# Fitting a nanobody to a WYL domain-containing protein

How can a binder grip a surface that mixes greasy side chains, polar backbone and positive charge? This is the problem posed by a largely β-stranded site on the target, a WYL domain-containing protein from Bacillaceae. Every structure and outcome here is computed, and none comes from a binding experiment.

Target sequence: MERAALAKFVEQQVTIIYMAKDGSLTKRQVKIERINEASVTGYCYLRKQLRTFRMDRILAIQPQRNMWRMSS

Starting nanobody (VHH): EVQLVESGGGLVQPGGSLRLSCAASGFTIIDYGMSWVRQAPGKGLEWVSYIWEGSNNTNYADSVKGRFTISRDNSKNTLYLQMNSLRAEDTASYYCARVGRLGRYRSVWGQGTLVTVSS

Backbone model:
Amino acid sequence: MERAALAKFVEQQVTIIYMAKDGSLTKRQVKIERINEASVTGYCYLRKQLRTFRMDRILAIQPQRNMWRMSS
Amino acid sequence: EVQLVESGGGLVQPGGSLRLSCAASGFTIIDYGMSWVRQAPGKGLEWVSYIWEGSNNTNYADSVKGRFTISRDNSKNTLYLQMNSLRAEDTASYYCARVGRLGRYRSVWGQGTLVTVSS
């Protein structure tokens, strides 16, 4: 995913679709902390720790602030 | 048993079109996020497109935006990839995948279908 498309989610809770090194595809809930050169550092809520995610392995992103959609 | 079976690949000239199908069994396709991923000969996996569960919300790699369309037909439990304006760089094996959820269940992949774009 392009750096510019990710930069607008800094400090936001998001759901990302991530392709791991072994080829698995998973949905993950993450708070984006910062954007690096070719990666994103974010807090992974499942693992309760900071993780580094490669930009080229992020397939899709959706903001968690879509909470009005959750209530409908 | 959960299975994904791709079809529709073949040889096509540049500028041509193909429609890939992914027949799903053992689960209801609208309940899961679904993805197309491709692998060019001798290269790593490259994601192509994603469709969110329960919606028509979609995402595309920049390399295919405006040329490829992901969709599903819930009555046939089938995922599609319409590929238009094909280029030599689109040559790859195309895989259909059911997206997993970290800590809950793994992704599921089909066997792939080969698309060759050559003049």
């Amino acid at each position: 995913m392009e750096r510019a498309a990710l930069a607008k989610f800094v400090e936001q809770q998001v759901t990302i679709i991530y392709m791991a090194k072994d080829g698995s595809l998973t949905k993950r809930q993450v708070k984006i902390e910062r954007i690096n050169e070719a990666s994103v550092t974010g807090y992974c809520y499942l693992r309760k720790q900071l993780r580094t995610f490669r930009m080229d392995r992020i397939l899709a992103i959706q903001p968690q602030r879509n909470m009005w959609r959750m209530s409908s | 048993e959960v299975q994904l079976v791709e079809s529709g690949g073949g040889l096509v000239q540049p500028g041509g079109s193909l429609r890939l199908s992914c027949a799903a069994s053992g689960f209801t396709i609208i309940d899961y996020g679904m993805s197309w991923v491709r692998q060019a000969p001798g290269k790593g996996l490259e994601w192509v497109s994603y469709i969110w569960e329960g919606s028509n919300n979609t995402n595309y790699a920049d390399s295919v935006k405006g040329r490829f369309t992901i969709s599903r037909d819930n009555s046939k439990n089938t995922l599609y990839l319409q590929m238009n304006s094909l280029r030599a760089e689109d040559t790859a094996s195309y895989y259909c995948a059911r997206v997993g959820r970290l800590g809950r269940y793994r992704s599921v992949w089909g066997q792939g279908t080969l698309v060759t774009v050559s003049s």

Residues are numbered sequentially along each chain, not by an antibody scheme. Each step makes one swap in the working design, the best binder so far, and is judged against it.

## Step 1: Arg101→Ile

Problem: Arg101, in the binder's CDR3 loop, sits near the target's Lys27, another positive residue. What happens with isoleucine?

Solution: Predicted affinity is higher, and Ile101 joins the working design. It rests against target Lys27 and Met70, probably replacing repulsion with nonpolar contact. In the framework, Val37 gains contact with target Met19, and Trp47 a hydrogen bond to the backbone of target Asp56.

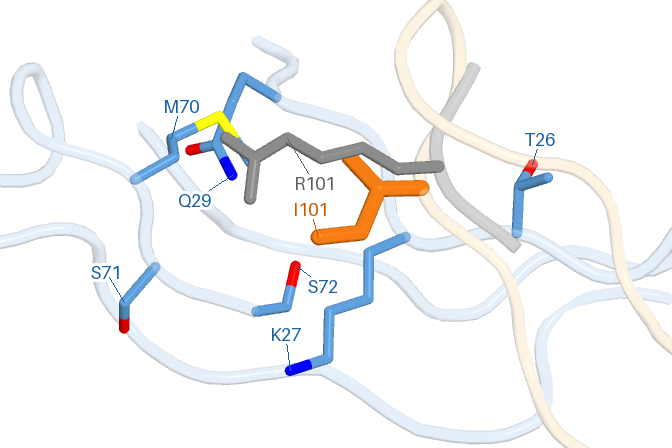
Arg101→Ile, with the old side chain gray, the new one orange, and target residues including Lys27 and Met70 blue. Dashes in these pictures mark polar contacts in a single prediction; the discussion ignores those that don't recur across predictions.

## Step 2: Glu53→Asp

Problem: Glu53 in CDR2 forms a salt bridge with target Lys27. Does shortening the acid matter?

Solution: Predicted affinity is about the same, so Glu53 stays. Aspartate makes the same bridge, although binder Trp47 loses its hydrogen bond.

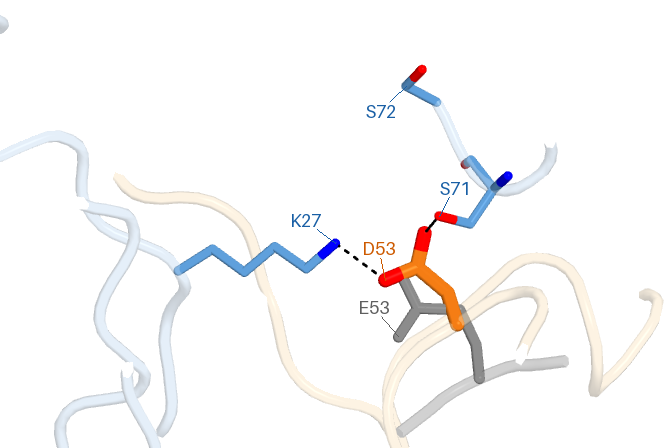
Glu53→Asp beside target Lys27, Ser71 and Ser72.

## Step 3: Ile101→Ser

Problem: Binder Ile101 lies against target Lys27 and Met70. How does small, polar serine compare?

Solution: The swap is predicted to impair binding. Serine only grazes target Thr26 and Lys27, and binder Val37 leaves target Met19. Serine may be too small to fill this space.

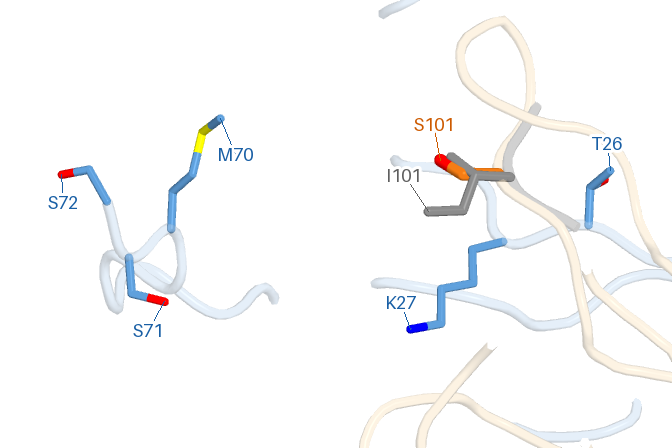
Ile101→Ser with target Thr26, Lys27 and Met70.

## Step 4: Glu53→Trp

Problem: What if a large aromatic replaces binder Glu53, the charge partner of target Lys27?

Solution: Predicted affinity is lower. Tryptophan hardly reaches the lysine and cannot form a salt bridge. Its bulk may matter more than the missing charge, though the contacts do not settle this.

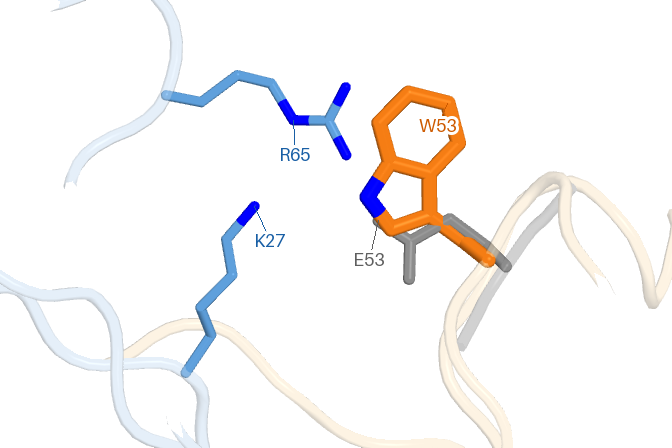
Glu53→Trp near target Lys27 and Arg65.

## Step 5: Ser107→Asn

Problem: Ser107 in CDR3 touches target Leu25 and hydrogen-bonds to its backbone. What does an amide do here?

Solution: Little changes in predicted affinity, and serine stays. Asparagine keeps both interactions and adds contact with target Ser24. Elsewhere, binder Leu45 parts from target Met19, and binder Trp47 loses its hydrogen bond.

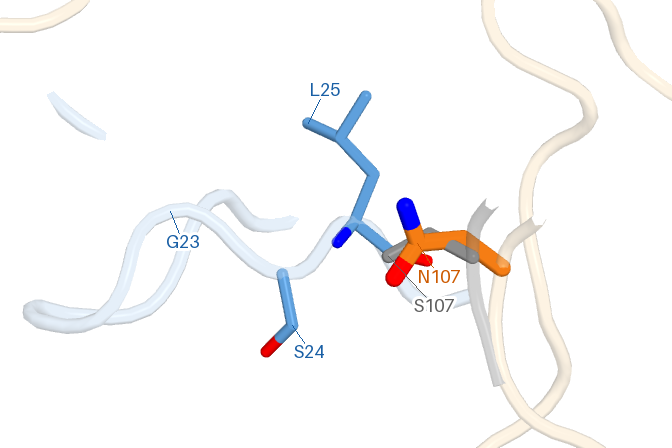
Ser107→Asn alongside target Gly23, Ser24 and Leu25.

## Step 6: Tyr50→Asn

Problem: Tyr50 in CDR2 covers target Ile17, Leu59 and Ala60. How does asparagine fare in its place?

Solution: Asparagine is predicted to impair binding. Of those partners it keeps only Ile17; binder Trp52 gains contact with target Lys27, while binder Trp47 loses its hydrogen bond. A short polar group probably covers this hydrophobic patch poorly.

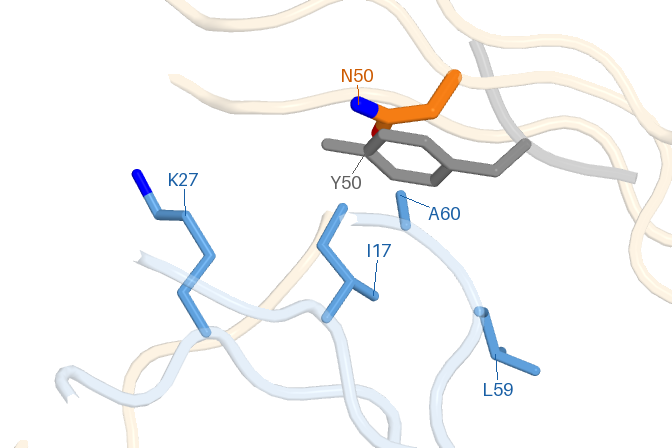
Tyr50→Asn with target Ile17, Leu59 and Ala60.

## Step 7: Ala97→Val

Problem: Ala97, at the base of CDR3, just brushes target Leu25. What follows from enlarging it to valine?

Solution: Predicted affinity holds level, so alanine remains. Valine does settle against Leu25, and binder Trp52 picks up target Thr15, but extra contact need not bring extra benefit.

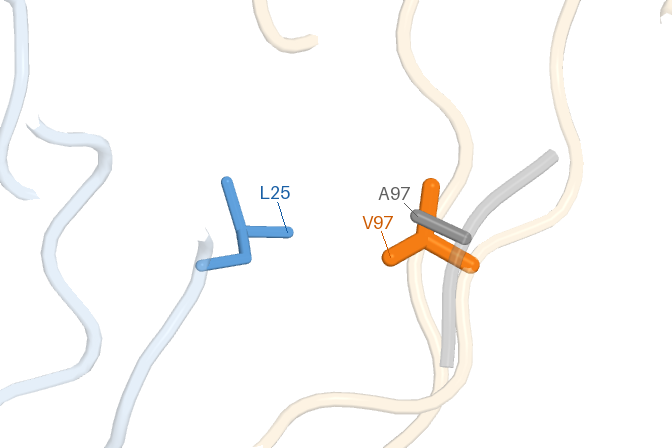
Ala97→Val next to target Leu25.

## Step 8: Gly100→Asn

Problem: The backbone of CDR3's Gly100 hydrogen-bonds to the backbone of target Leu25 and Lys27. What does adding a side chain do?

Solution: Predicted affinity is far lower. The binder can no longer be placed reliably, so there are no new contacts to interpret. Pairing with this target strand may require glycine's tiny size or its unusual freedom of backbone angles.

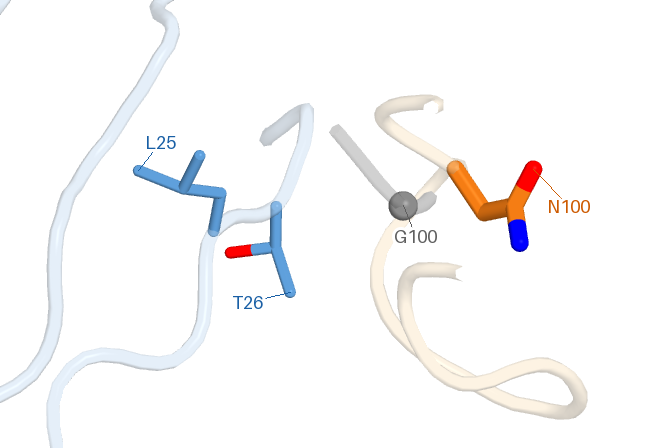
Gly100→Asn by target Leu25 and Thr26.

## Step 9: Leu102→Ser

Problem: Leu102 in CDR3 bonds backbone to backbone with target Lys27 and leans on target Arg28 and Leu46. How does serine compare?

Solution: With serine, predicted affinity is lower. The backbone bond and Arg28 contact survive, but the Leu46 contact goes, as does binder Trp47's hydrogen bond. The position seems to need a longer side chain.

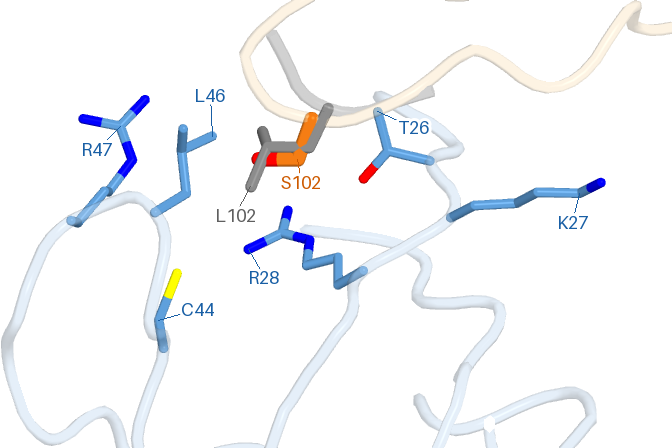
Leu102→Ser among target Lys27, Arg28 and Leu46.

## Step 10: Ile101→Gly

Problem: Suppose binder Ile101, which contacts target Lys27 and Met70, becomes glycine. What is the effect?

Solution: This is predicted to impair binding severely. Glycine scarcely meets Lys27. Neighbouring binder Leu102 now lies against target Lys27 and Gln29 but loses its backbone bond, and framework Leu45 and Trp47 lose interactions too. A second consecutive glycine may leave the loop too flexible to stay paired.

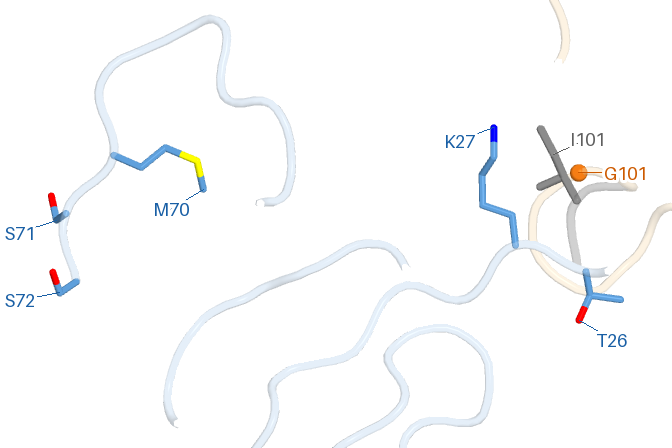
Ile101→Gly with target Thr26, Lys27 and Met70.

## Step 11: Leu102→Glu

Problem: The side chain of binder Leu102 touches target Arg28 and Leu46. What happens when it becomes an acid?

Solution: Glutamate is predicted to improve binding and enters the working design. It preserves those contacts and the backbone bond while forming salt bridges with target Arg28, Arg47 and Arg51; binder Val37 loses target Met19. Its length probably lets it stand in for leucine, but the bridges alone do not prove that charge causes the gain.

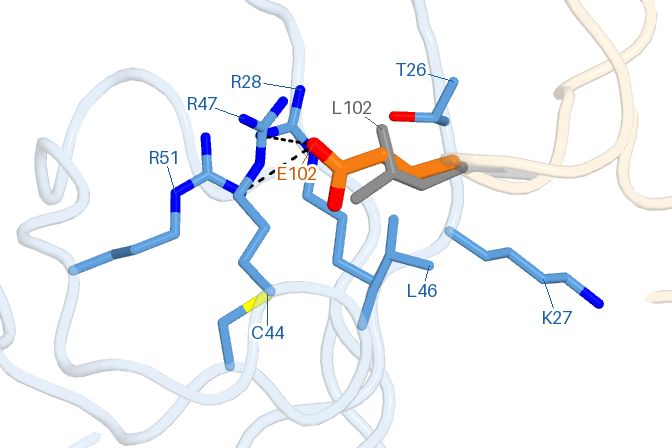
Leu102→Glu among target Arg28, Leu46, Arg47 and Arg51.

## Step 12: Ser35→Ala

Problem: Ser35 in CDR1 makes only glancing contact with target Leu25. Does removing its hydroxyl matter?

Solution: Predicted affinity is higher, and Ala35 is carried forward. Alanine itself merely skims target Leu25 and Leu59. However, binder Val37 regains target Met19, binder Tyr50 gains contact with target Leu59, and binder Asn59 hydrogen-bonds to that leucine's backbone. Losing a polar group may let the surrounding surfaces fit more closely.

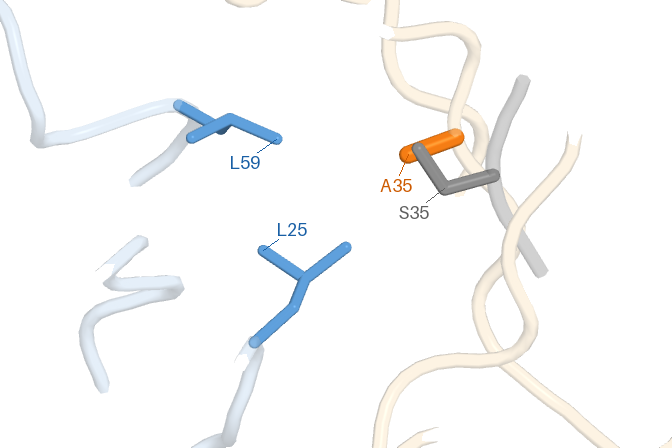
Ser35→Ala near target Leu25 and Leu59.

## Step 13: Ile101→Thr

Problem: In the working design, Ile101 now rests on target Lys27 alone. What does threonine do?

Solution: It leaves predicted affinity essentially unchanged, and isoleucine stays. Threonine touches target Thr26 and Lys27 only lightly. Being branched like isoleucine, it may have enough bulk to support the loop without close packing.

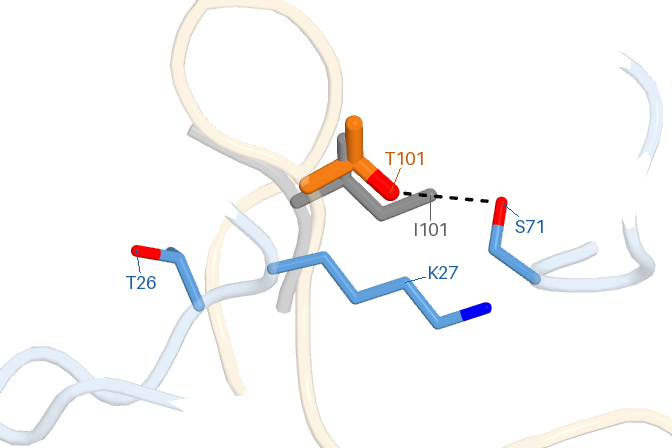
Ile101→Thr beside target Thr26, Lys27 and Ser71.

## Step 14: Tyr50→Leu

Problem: Binder Tyr50 spans target Ile17, Leu59 and Ala60. How does an aliphatic side chain compare with the ring?

Solution: Leucine is predicted to impair binding. It reaches the same residues, but binder Asn59 loses its hydrogen bond to target Leu59. Tyrosine's broad ring or its hydroxyl may provide a fit that hydrophobicity alone cannot.

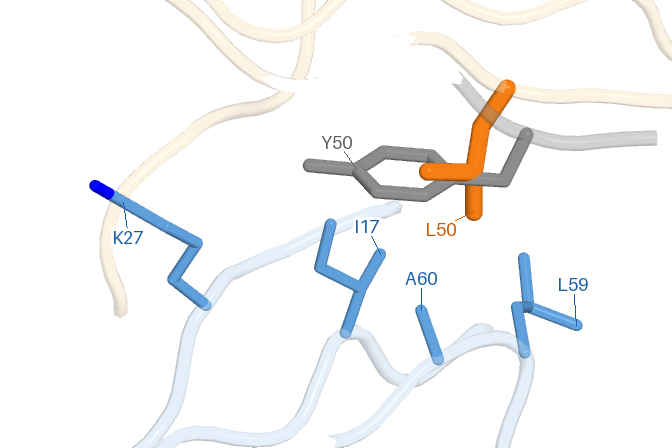
Tyr50→Leu with target Ile17, Leu59 and Ala60.

## Step 15: Ile101→His

Problem: What if histidine's ring replaces binder Ile101 against target Lys27?

Solution: Predicted affinity is similar, so the working design stands. Histidine also lies on the lysine, while binder Asn59 loses contact with target Ala60. A mostly uncharged side chain of reasonable size appears sufficient.

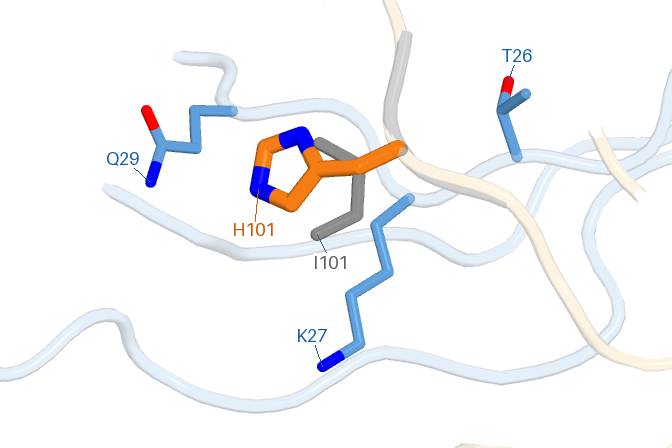
Ile101→His by target Thr26, Lys27 and Gln29.

## Step 16: Glu53→Tyr

Problem: Binder Glu53 still pairs with target Lys27. What is the effect of tyrosine?

Solution: No clear change in binding is predicted, and glutamate is retained. Tyrosine gives up the salt bridge and only brushes target Arg65, which suggests that the bridge is dispensable. The contacts do not explain why tryptophan fares worse.

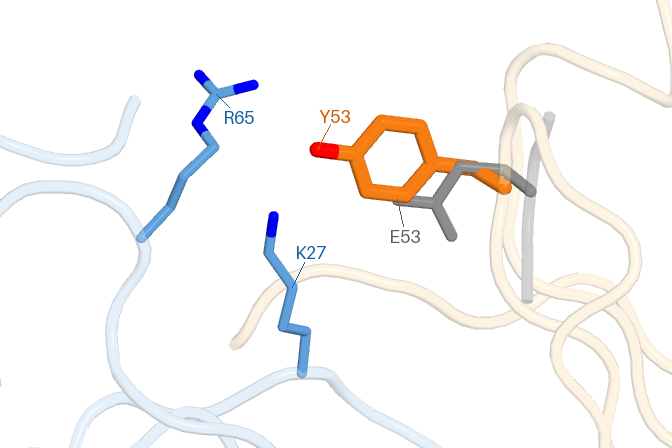
Glu53→Tyr near target Lys27 and Arg65.

## Step 17: Ser107→Thr

Problem: Binder Ser107 contacts target Leu25 and bonds to its backbone. Does an added methyl group make a difference?

Solution: Predicted affinity barely moves, and serine stays. Threonine keeps the hydrogen bond, perhaps the useful feature here. Both it and binder Trp109 lose their packing against Leu25, and binder Leu45 leaves target Met19, while binder Trp52 gains target Thr15.

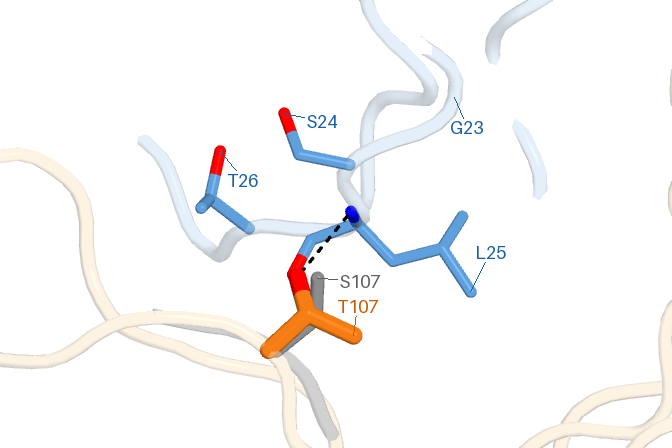
Ser107→Thr alongside target Gly23, Ser24, Leu25 and Thr26.

## Step 18: Glu53→Gln

Problem: Glutamine has the shape of binder Glu53 without the charge that pairs with target Lys27. How does it fare?

Solution: The two are comparable in predicted affinity, so Glu53 remains. Glutamine hydrogen-bonds to the lysine, another sign that a negative charge is optional here.

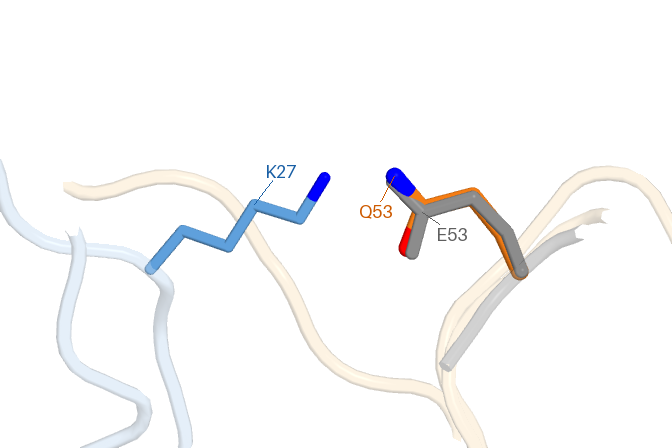
Glu53→Gln next to target Lys27.

## Step 19: Glu102→Leu

Problem: Binder Glu102 touches target Arg28 and Leu46 and forms salt bridges with target Arg28, Arg47 and Arg51. What happens if leucine returns, now with binder Ala35 present?

Solution: Predicted affinity is about the same, and Glu102 stays. Leucine keeps the backbone bond to target Lys27 and lies against Arg28, Leu46 and Arg47. The contacts do not fully explain the contrast with step 11, but packing may make up for the lost bridges, leaving glutamate's advantage uncertain.

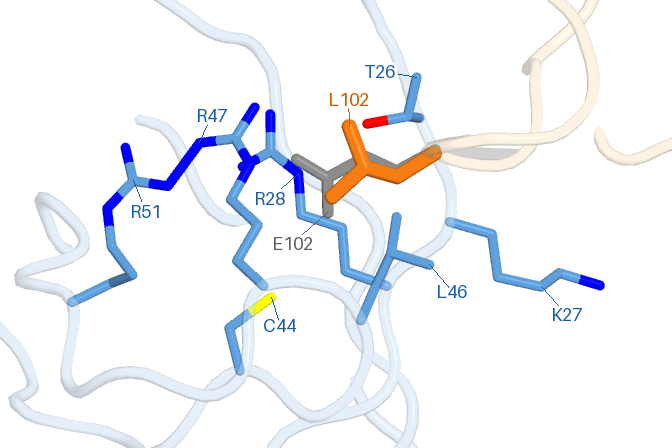
Glu102→Leu among target Arg28, Leu46, Arg47 and Arg51.

## Ser35→Ala + Arg101→Ile + Leu102→Glu

The best design carries these three swaps, and its predicted affinity is far higher than that of the starting nanobody. Its interface is modelled with confidence.

Final sequence: EVQLVESGGGLVQPGGSLRLSCAASGFTIIDYGMAWVRQAPGKGLEWVSYIWEGSNNTNYADSVKGRFTISRDNSKNTLYLQMNSLRAEDTASYYCARVGIEGRYRSVWGQGTLVTVSS

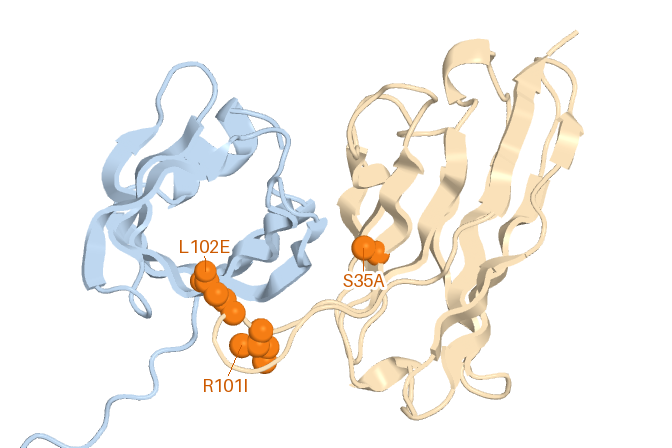
The whole final complex, with the target pale blue, the binder pale orange, and the side chains from Ser35→Ala + Arg101→Ile + Leu102→Glu as orange spheres.

## What this target wants from a binder

The predictions favor a CDR3 that pairs its backbone with the target strand at Leu25 and Lys27. In the binder, that means keeping Gly100 and giving position 101 a largely neutral side chain with some bulk, such as isoleucine, threonine or histidine. Position 102 does best when long enough to reach target Leu46, as both glutamate and leucine are.

On the target's hydrophobic face, around Ile17, Leu25, Leu59 and Ala60, they favor binder Tyr50 with a small, nonpolar Ala35. Binder Trp47, Trp52, Val99 and Trp109 also cover this face, although no swap tests them. Binder positions 53, 97 and 107 are more forgiving.

The choices they disfavor in the binder are asparagine at 100 and glycine at 101 above all, followed by arginine or serine at 101, serine at 102, asparagine or leucine at 50, and tryptophan at 53.